# Nanobody variants against a MORN repeat protein

The target was a MORN repeat protein from Pseudonocardiaceae.

Target sequence: MRVSSDETTMDSTSRVLHHGRPFTGELVDTDEEGSTVAITTYAYGIEHGPQQEWYANGAKQLKGQCERGAAVGEWRRWHPNGQLAEYNLFNKYGELLRLQRWDDAGTLLEDRGSGVTRSL

Starting nanobody sequence: EVQLVESGGGVVQPGGSLRLSCAASGFTLSDNVNYWYRQAAGIERELIASIYPNGATEYVDSVKGRFTISRDNSENTMYLQMNSLRAEDTGLYYCASLLLLGPGSGYKYFYWGQGTLVTVSS

Here is the predicted structure of the unmutated complex.
Amino acid sequence: MRVSSDETTMDSTSRVLHHGRPFTGELVDTDEEGSTVAITTYAYGIEHGPQQEWYANGAKQLKGQCERGAAVGEWRRWHPNGQLAEYNLFNKYGELLRLQRWDDAGTLLEDRGSGVTRSL
Amino acid sequence: EVQLVESGGGVVQPGGSLRLSCAASGFTLSDNVNYWYRQAAGIERELIASIYPNGATEYVDSVKGRFTISRDNSENTMYLQMNSLRAEDTGLYYCASLLLLGPGSGYKYFYWGQGTLVTVSS
Repeated sequence: MRVSSDETTMDSTSRVLHHGRPFTGELVDTDEEGSTVAITTYAYGIEHGPQQEWYANGAKQLKGQCERGAAVGEWRRWHPNGQLAEYNLFNKYGELLRLQRWDDAGTLLEDRGSGVTRSL
Repeated sequence: EVQLVESGGGVVQPGGSLRLSCAASGFTLSDNVNYWYRQAAGIERELIASIYPNGATEYVDSVKGRFTISRDNSENTMYLQMNSLRAEDTGLYYCASLLLLGPGSGYKYFYWGQGTLVTVSS
């Protein structure tokens, strides 16, 4: 099911509701000119499945996926000019394993790798 | 700096009780969804309980009626009261919080504590 963000609300637990019920489907955001700028996938009101965003000119801005509200797997963000801006890799538990960032000329600004999850 | 520190694990007989604590710093628990997970040897982590910013709670069926998640906002700490413990409840218990991925992002990731061990044996 695909609905506009204007047709939804959010409860106090941050679940997205449609007709007062936890939403399952695709939520579409548009700008004032009617261009799609985001498609967010939900299961039972929580982000689950593909997540995509675009700049107003239609260029890709963000792509990734969620499970149970958390980012998993590969996530990419691009500069408006199409250069890769950010790469994040999450494991199935939502823990960040790798982060890379570039400027809009393609210069690597940051590269942090971790095969080990730590807490204090 | 963000931290989650679990405590309260130990050895207990079947039918016994334990209370786990998860102290948070660097962020406010009541602004986020928080969880208890457990992991038995050789299997994947299992979500067992959730507490939402408004105080609403959810549990998996295997622990309903036996476990209670709660939060003390003044101490920025959450708890898991475990009653009627069984051998299958043995495992490493983690608290986790769902935090924002980064500046300007609407997406979130899990931040995990190190875990506290619960052993139920006769």

All structures and effects were computed rather than measured, by comparing the predicted interfaces of the variants.

## CDR3 and the target's strands

Trial 1 introduced L101I, Y107S and Y109P into the nanobody. Its L101 and Y109 had rested on target F90, while Y107 lay against target Q51, E53, L62 and W75, hydrogen-bonding to E53. The mutations were predicted to diminish binding. No reliable pose emerged, perhaps because aromatic surface was lost and proline constrained the loop.

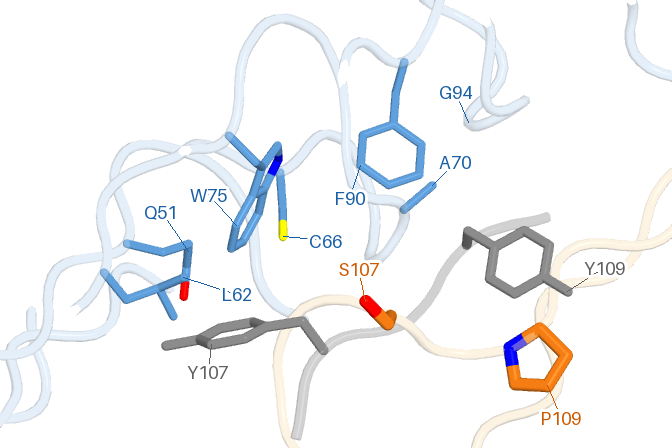
Y107S and Y109P near target L62, W75 and F90, with old side chains gray, new ones orange and target residues blue. The close-ups each come from a single predicted structure, whose polar contacts are dashed; a bond that most other predictions lack is treated as absent in the text.

Trial 2 combined N54Y, E58R and Y107F. Nanobody N54 and Y107 had hydrogen-bonded to target S12 and E53, respectively, whereas E58 had no steady partner. Predicted binding diminished. The pose was uncertain, and losing either bond may have contributed.

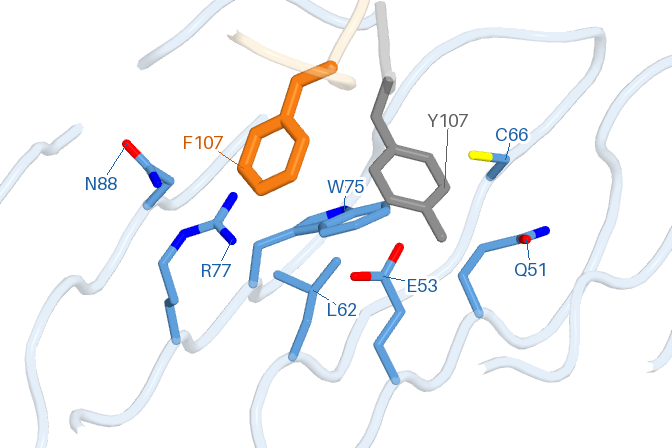
Y107F, overlaid on the parent pose, near target E53, L62 and W75.

In trial 3, Y52L, L98Y and L101W replaced residues touching target T13, A70 and F90, respectively. Binding was predicted to diminish sharply. The nanobody could not be placed confidently, and large rings may have crowded the leucine sites.

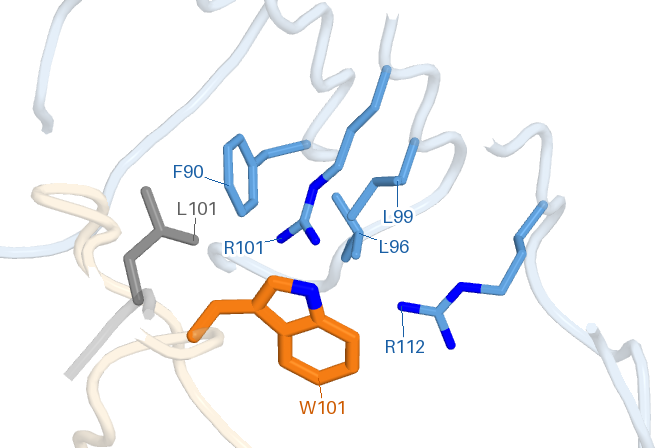
L101W near target F90, L96 and L99.

Trial 4 joined E58Y to Y107A and Y109M, replacing the rings on target L62, W75 and F90. This variant was expected to diminish binding. It had no dependable pose, possibly because alanine left the hydrophobic patch uncovered.

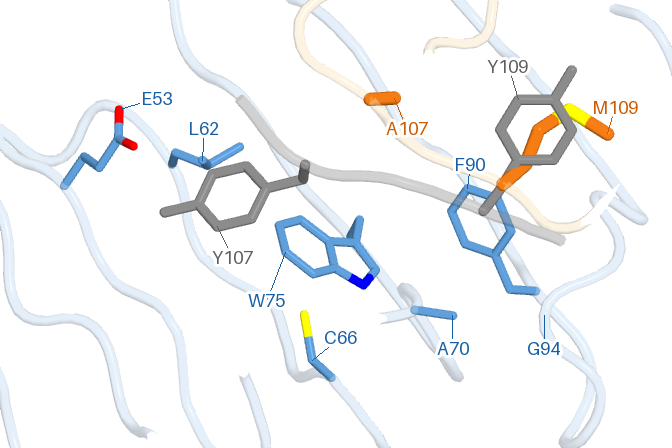
Y107A and Y109M, overlaid on the parent pose, near target L62, W75 and F90.

## CDR2 and the hydrophobic contacts of CDR3

Trial 5 made N54L, E58G and L101E, altering the partners of target S12 and F90. Modelled binding diminished, and no clear pose formed. Leucine lacks a hydrogen-bonding side chain, and glutamate probably suited the phenyl ring poorly.

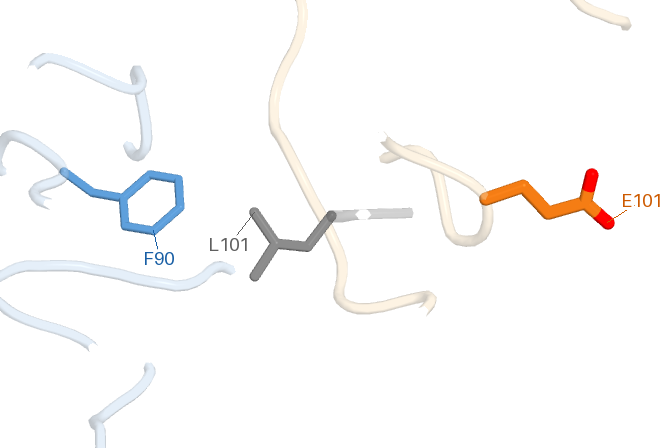
L101E, overlaid on the parent pose, beside target F90.

Y52M, L101R and Y107R followed in trial 6, at residues that had met target T13, F90 and the patch around W75. They were predicted to diminish binding greatly. The placement was unreliable, plausibly reflecting the cost of burying charges against nonpolar side chains.

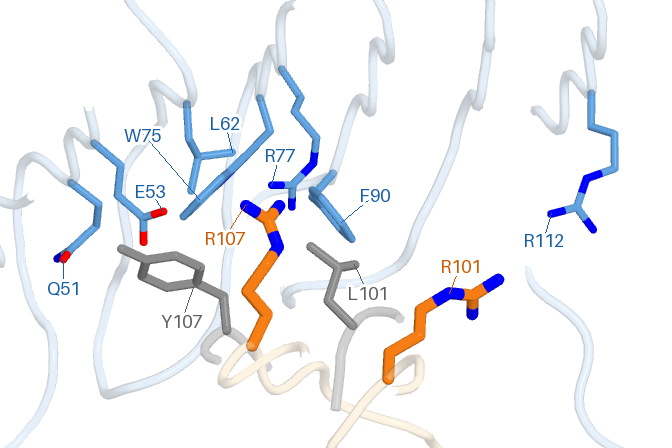
Y107R and L101R, overlaid on the parent pose, near target W75, R77 and F90.

Trial 7 combined E58R with L98V and L101F, whose leucines had contacted target A70 and F90. The prediction was diminished binding, without a trustworthy pose. Both sites remained hydrophobic, so shape or the charge reversal at nanobody position 58 may have mattered.

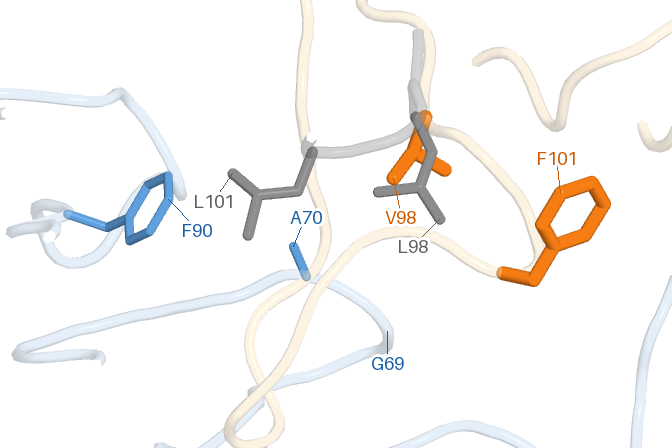
L101F and L98V, overlaid on the parent pose, near target G69, A70 and F90.

In trial 8, Y52T, N54Q and Y107D changed the partners of target T13, S12 and the surface around E53. Predicted binding diminished steeply. The pose was unresolved, although aspartate near target E53 could have caused repulsion.

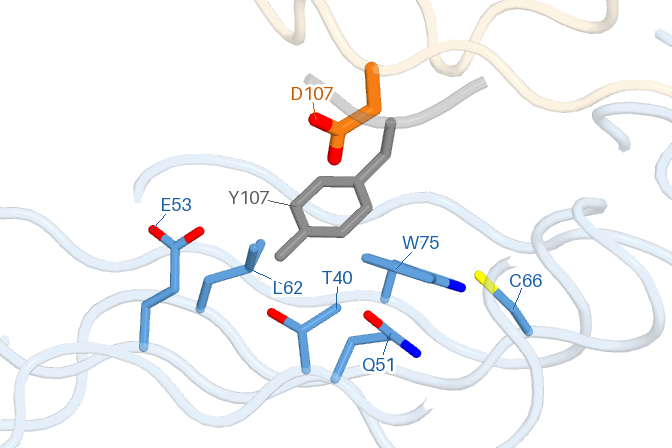
Y107D near target E53, L62 and W75.

## CDR3 and the target's loops

Trial 9 tested Y52F, K108R and Y109H. The tyrosines had touched target T13 and F90, and nanobody K108 shared a backbone hydrogen bond with target A71. The combination was predicted to boost binding and became the parent sequence.

Those contacts persisted, and nanobody H109 added a possibly helpful hydrogen bond to the backbone of target G94. The pose also shifted: nanobody L101 left target F90, while Y107 exchanged target Q51 for A71 and F90 and moved its hydrogen bond from target E53 to N88.

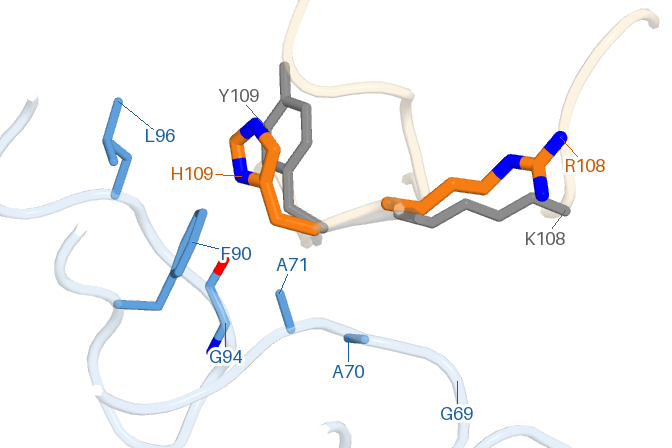
Y109H and K108R near target A71, F90 and G94.

Trial 10 introduced F52K, L101Q and R108D. The old residues had, respectively, touched target T13, grazed N88 and L96, and bonded to the A71 backbone. Binding was expected to diminish markedly. No convincing pose remained, perhaps because hydrophobic surface had given way to polar and charged groups.

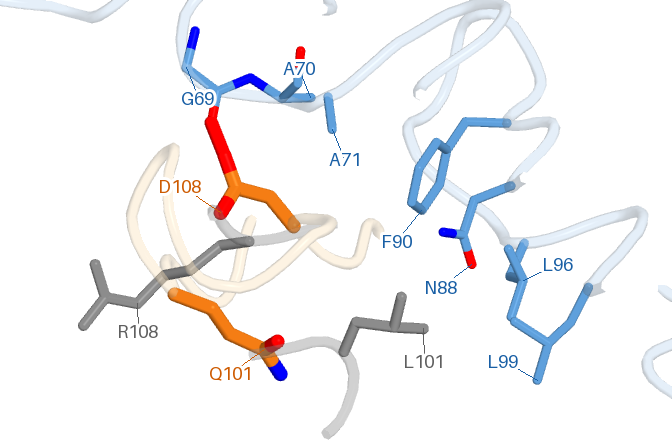
R108D and L101Q near target A71, N88 and L96.

Trial 11 comprised F52Y, G104W and Y107I. Nanobody F52 had touched target T13, G104 had no steady contact, and Y107 met target L62, A71, W75, N88 and F90. Predicted binding was essentially unchanged, so the parent sequence stayed. Nanobody Y52 retained target T13, and W104 only brushed target R77, E86 and R101. I107 still covered target L62, W75 and F90, suggesting that this patch did not require a ring.

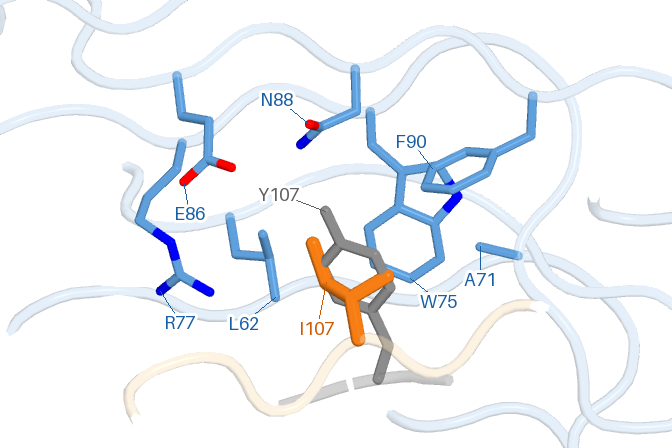
Y107I near target L62, W75 and F90.

Trial 12 paired the reversions F52Y and R108K, at target T13 and A71, with F110N. Nanobody F110 had lain against target A70 and G94, sharing a backbone hydrogen bond with G94. These mutations were predicted to boost binding greatly and were carried forward.

Nanobody N110 kept the G94 contacts and hydrogen-bonded to the backbone of target Y93, suggesting that a small amide suited this loop. K108 retained its bond. Nanobody Y52, R45 and S105 also gained hydrogen bonds to target R15, Y93 and R77, respectively, and no single mutation could take the credit.

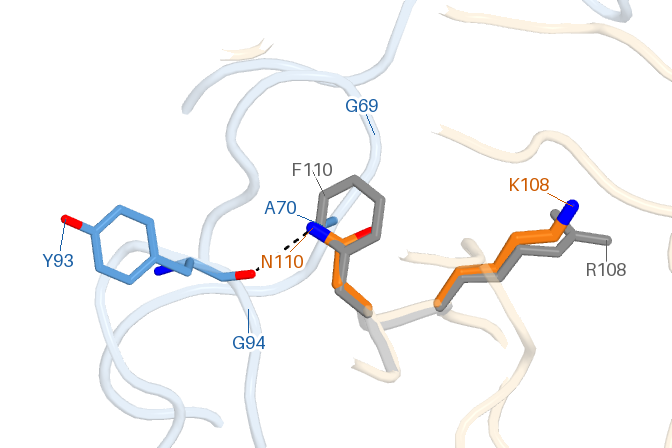
F110N and R108K near target A70, Y93 and G94.

## The patch around target W75 and the interface edges

In trial 13, L98N, Y107H and K108L replaced the partners of target G69 and A70, the W75 patch, and the A71 backbone. Computed binding diminished substantially. The pose was doubtful, possibly because polar groups now faced two largely nonpolar sites.

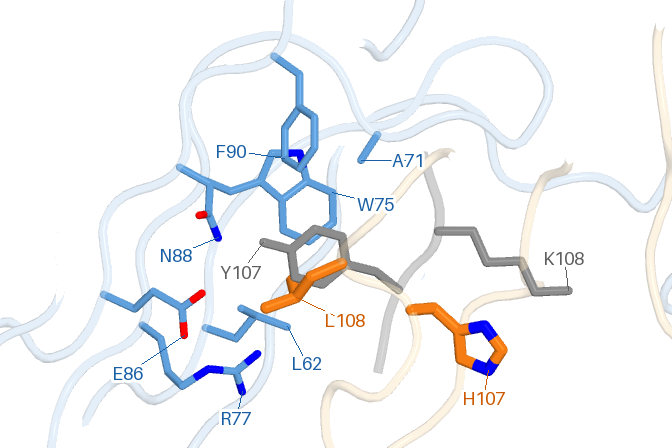
Y107H and K108L near target A71, W75 and F90.

Trial 14 made L98F, S105G and Y107F. Nanobody L98 had contacted target G69 and A70, while S105 and Y107 hydrogen-bonded to target R77 and N88. The set was predicted to diminish binding severely. Without a reliable pose, crowding, added flexibility and the missing hydroxyl all remained possible causes.

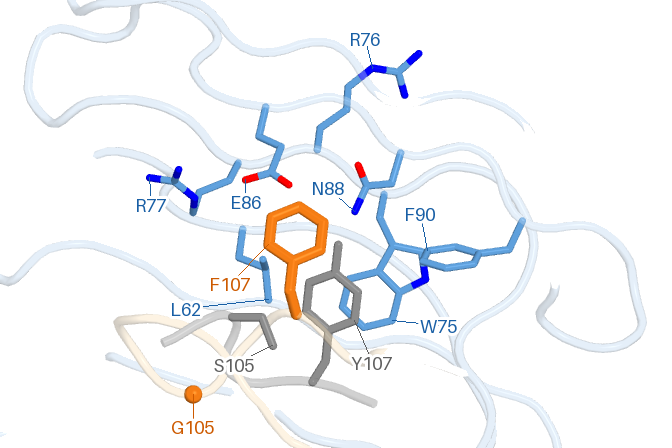
Y107F and S105G near target W75, R77 and N88.

Trial 15 combined Y107I and H109Y. Both old residues had touched target F90, and they hydrogen-bonded to target N88 and G94, respectively. The pair was predicted to boost binding and entered the parent sequence.

Nanobody I107 covered target L62, W75 and F90, and Y109 met target F90 and L96. Nanobody L101 settled against target L96 and L99, and N54 bonded to the backbone of target S12. Better hydrophobic packing apparently outweighed the lost hydrogen bonds.

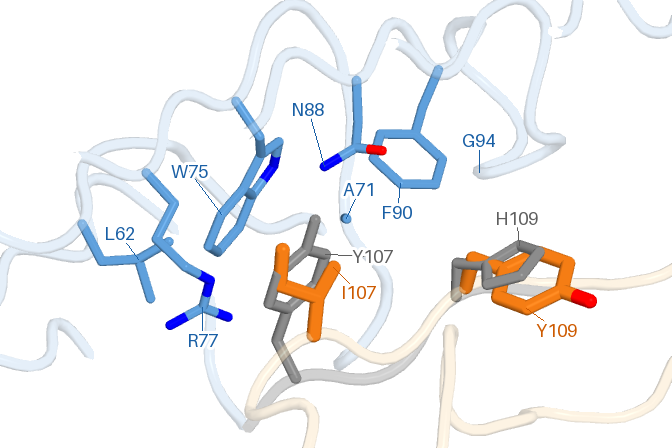
Y107I and H109Y near target L62, W75, F90 and G94.

In trial 16, L98A, L101T and I107E altered the residues on target A70, on L96 and L99, and on the W75 patch. Predicted binding diminished strongly. No credible pose was obtained, probably owing to reduced nonpolar surface and a charge facing the patch.

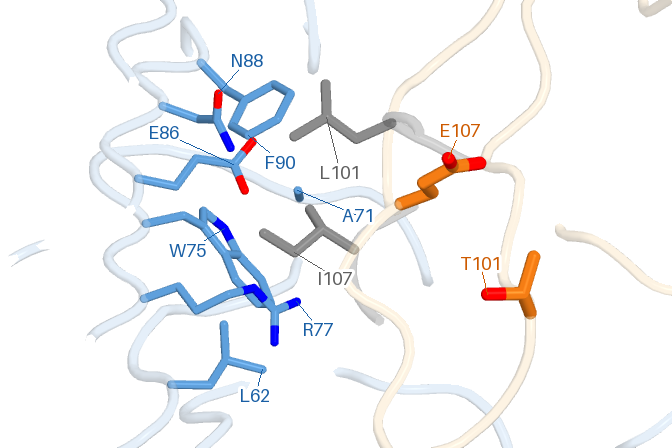
I107E and L101T near target L62, W75 and F90.

Trial 17 introduced Y52L, N54H and S105D, at residues that had touched target T13, bonded to S12 and skimmed R77. Binding was predicted to diminish. Nanobody L52 kept its contact, but H54 only grazed target S12 and D105 lay near target E53. The lost bond and charge repulsion may both have contributed.

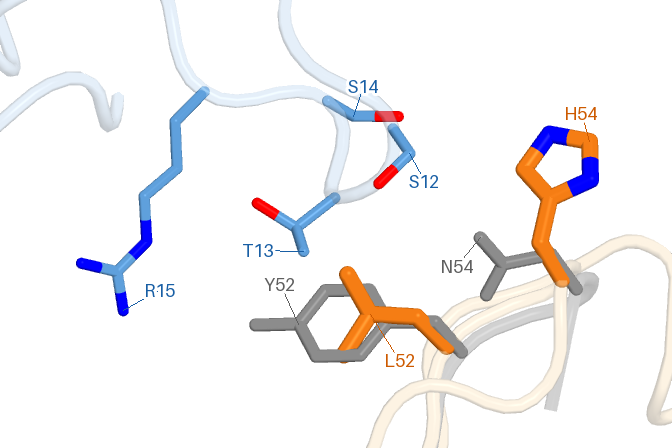
Y52L and N54H near target S12, T13 and R15.

## The interface as a whole

The best design came from trial 15. It differed from the start only by Y107I and F110N, which together were predicted to boost binding greatly.

Final nanobody sequence: EVQLVESGGGVVQPGGSLRLSCAASGFTLSDNVNYWYRQAAGIERELIASIYPNGATEYVDSVKGRFTISRDNSENTMYLQMNSLRAEDTGLYYCASLLLLGPGSGIKYNYWGQGTLVTVSS

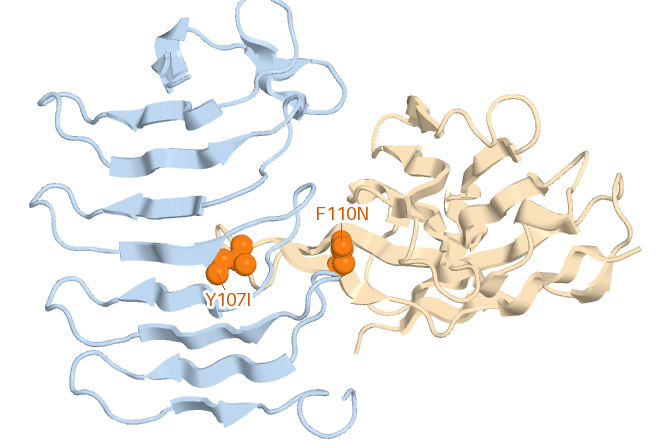
The final complex, with the target pale blue, the nanobody pale orange and side chains differing from the start as orange spheres.

The predictions favored a hydrophobic CDR3 face, with I107 on target L62, W75 and F90, Y109 on target F90 and L96, L101 on target L96 and L99, and L98 on target A70. Beside it, they favored hydrogen bonds to the target's backbone, from the K108 main chain to A71 and from a small, polar N110 to Y93 and G94.

Framework R45 and W112 rested on target Y93, with W112 also bonding to its backbone. In CDR2, Y52 touched target T13, N54 bonded to target S12, and E58 formed a salt bridge with target R15.

The predictions disfavored variants with charged or very small residues at nanobody position 107, replacements for the leucines at 98 and 101 or the asparagine at 54, or an acidic group near target E53. Because these mutations always came in combinations, their individual costs remained inferences.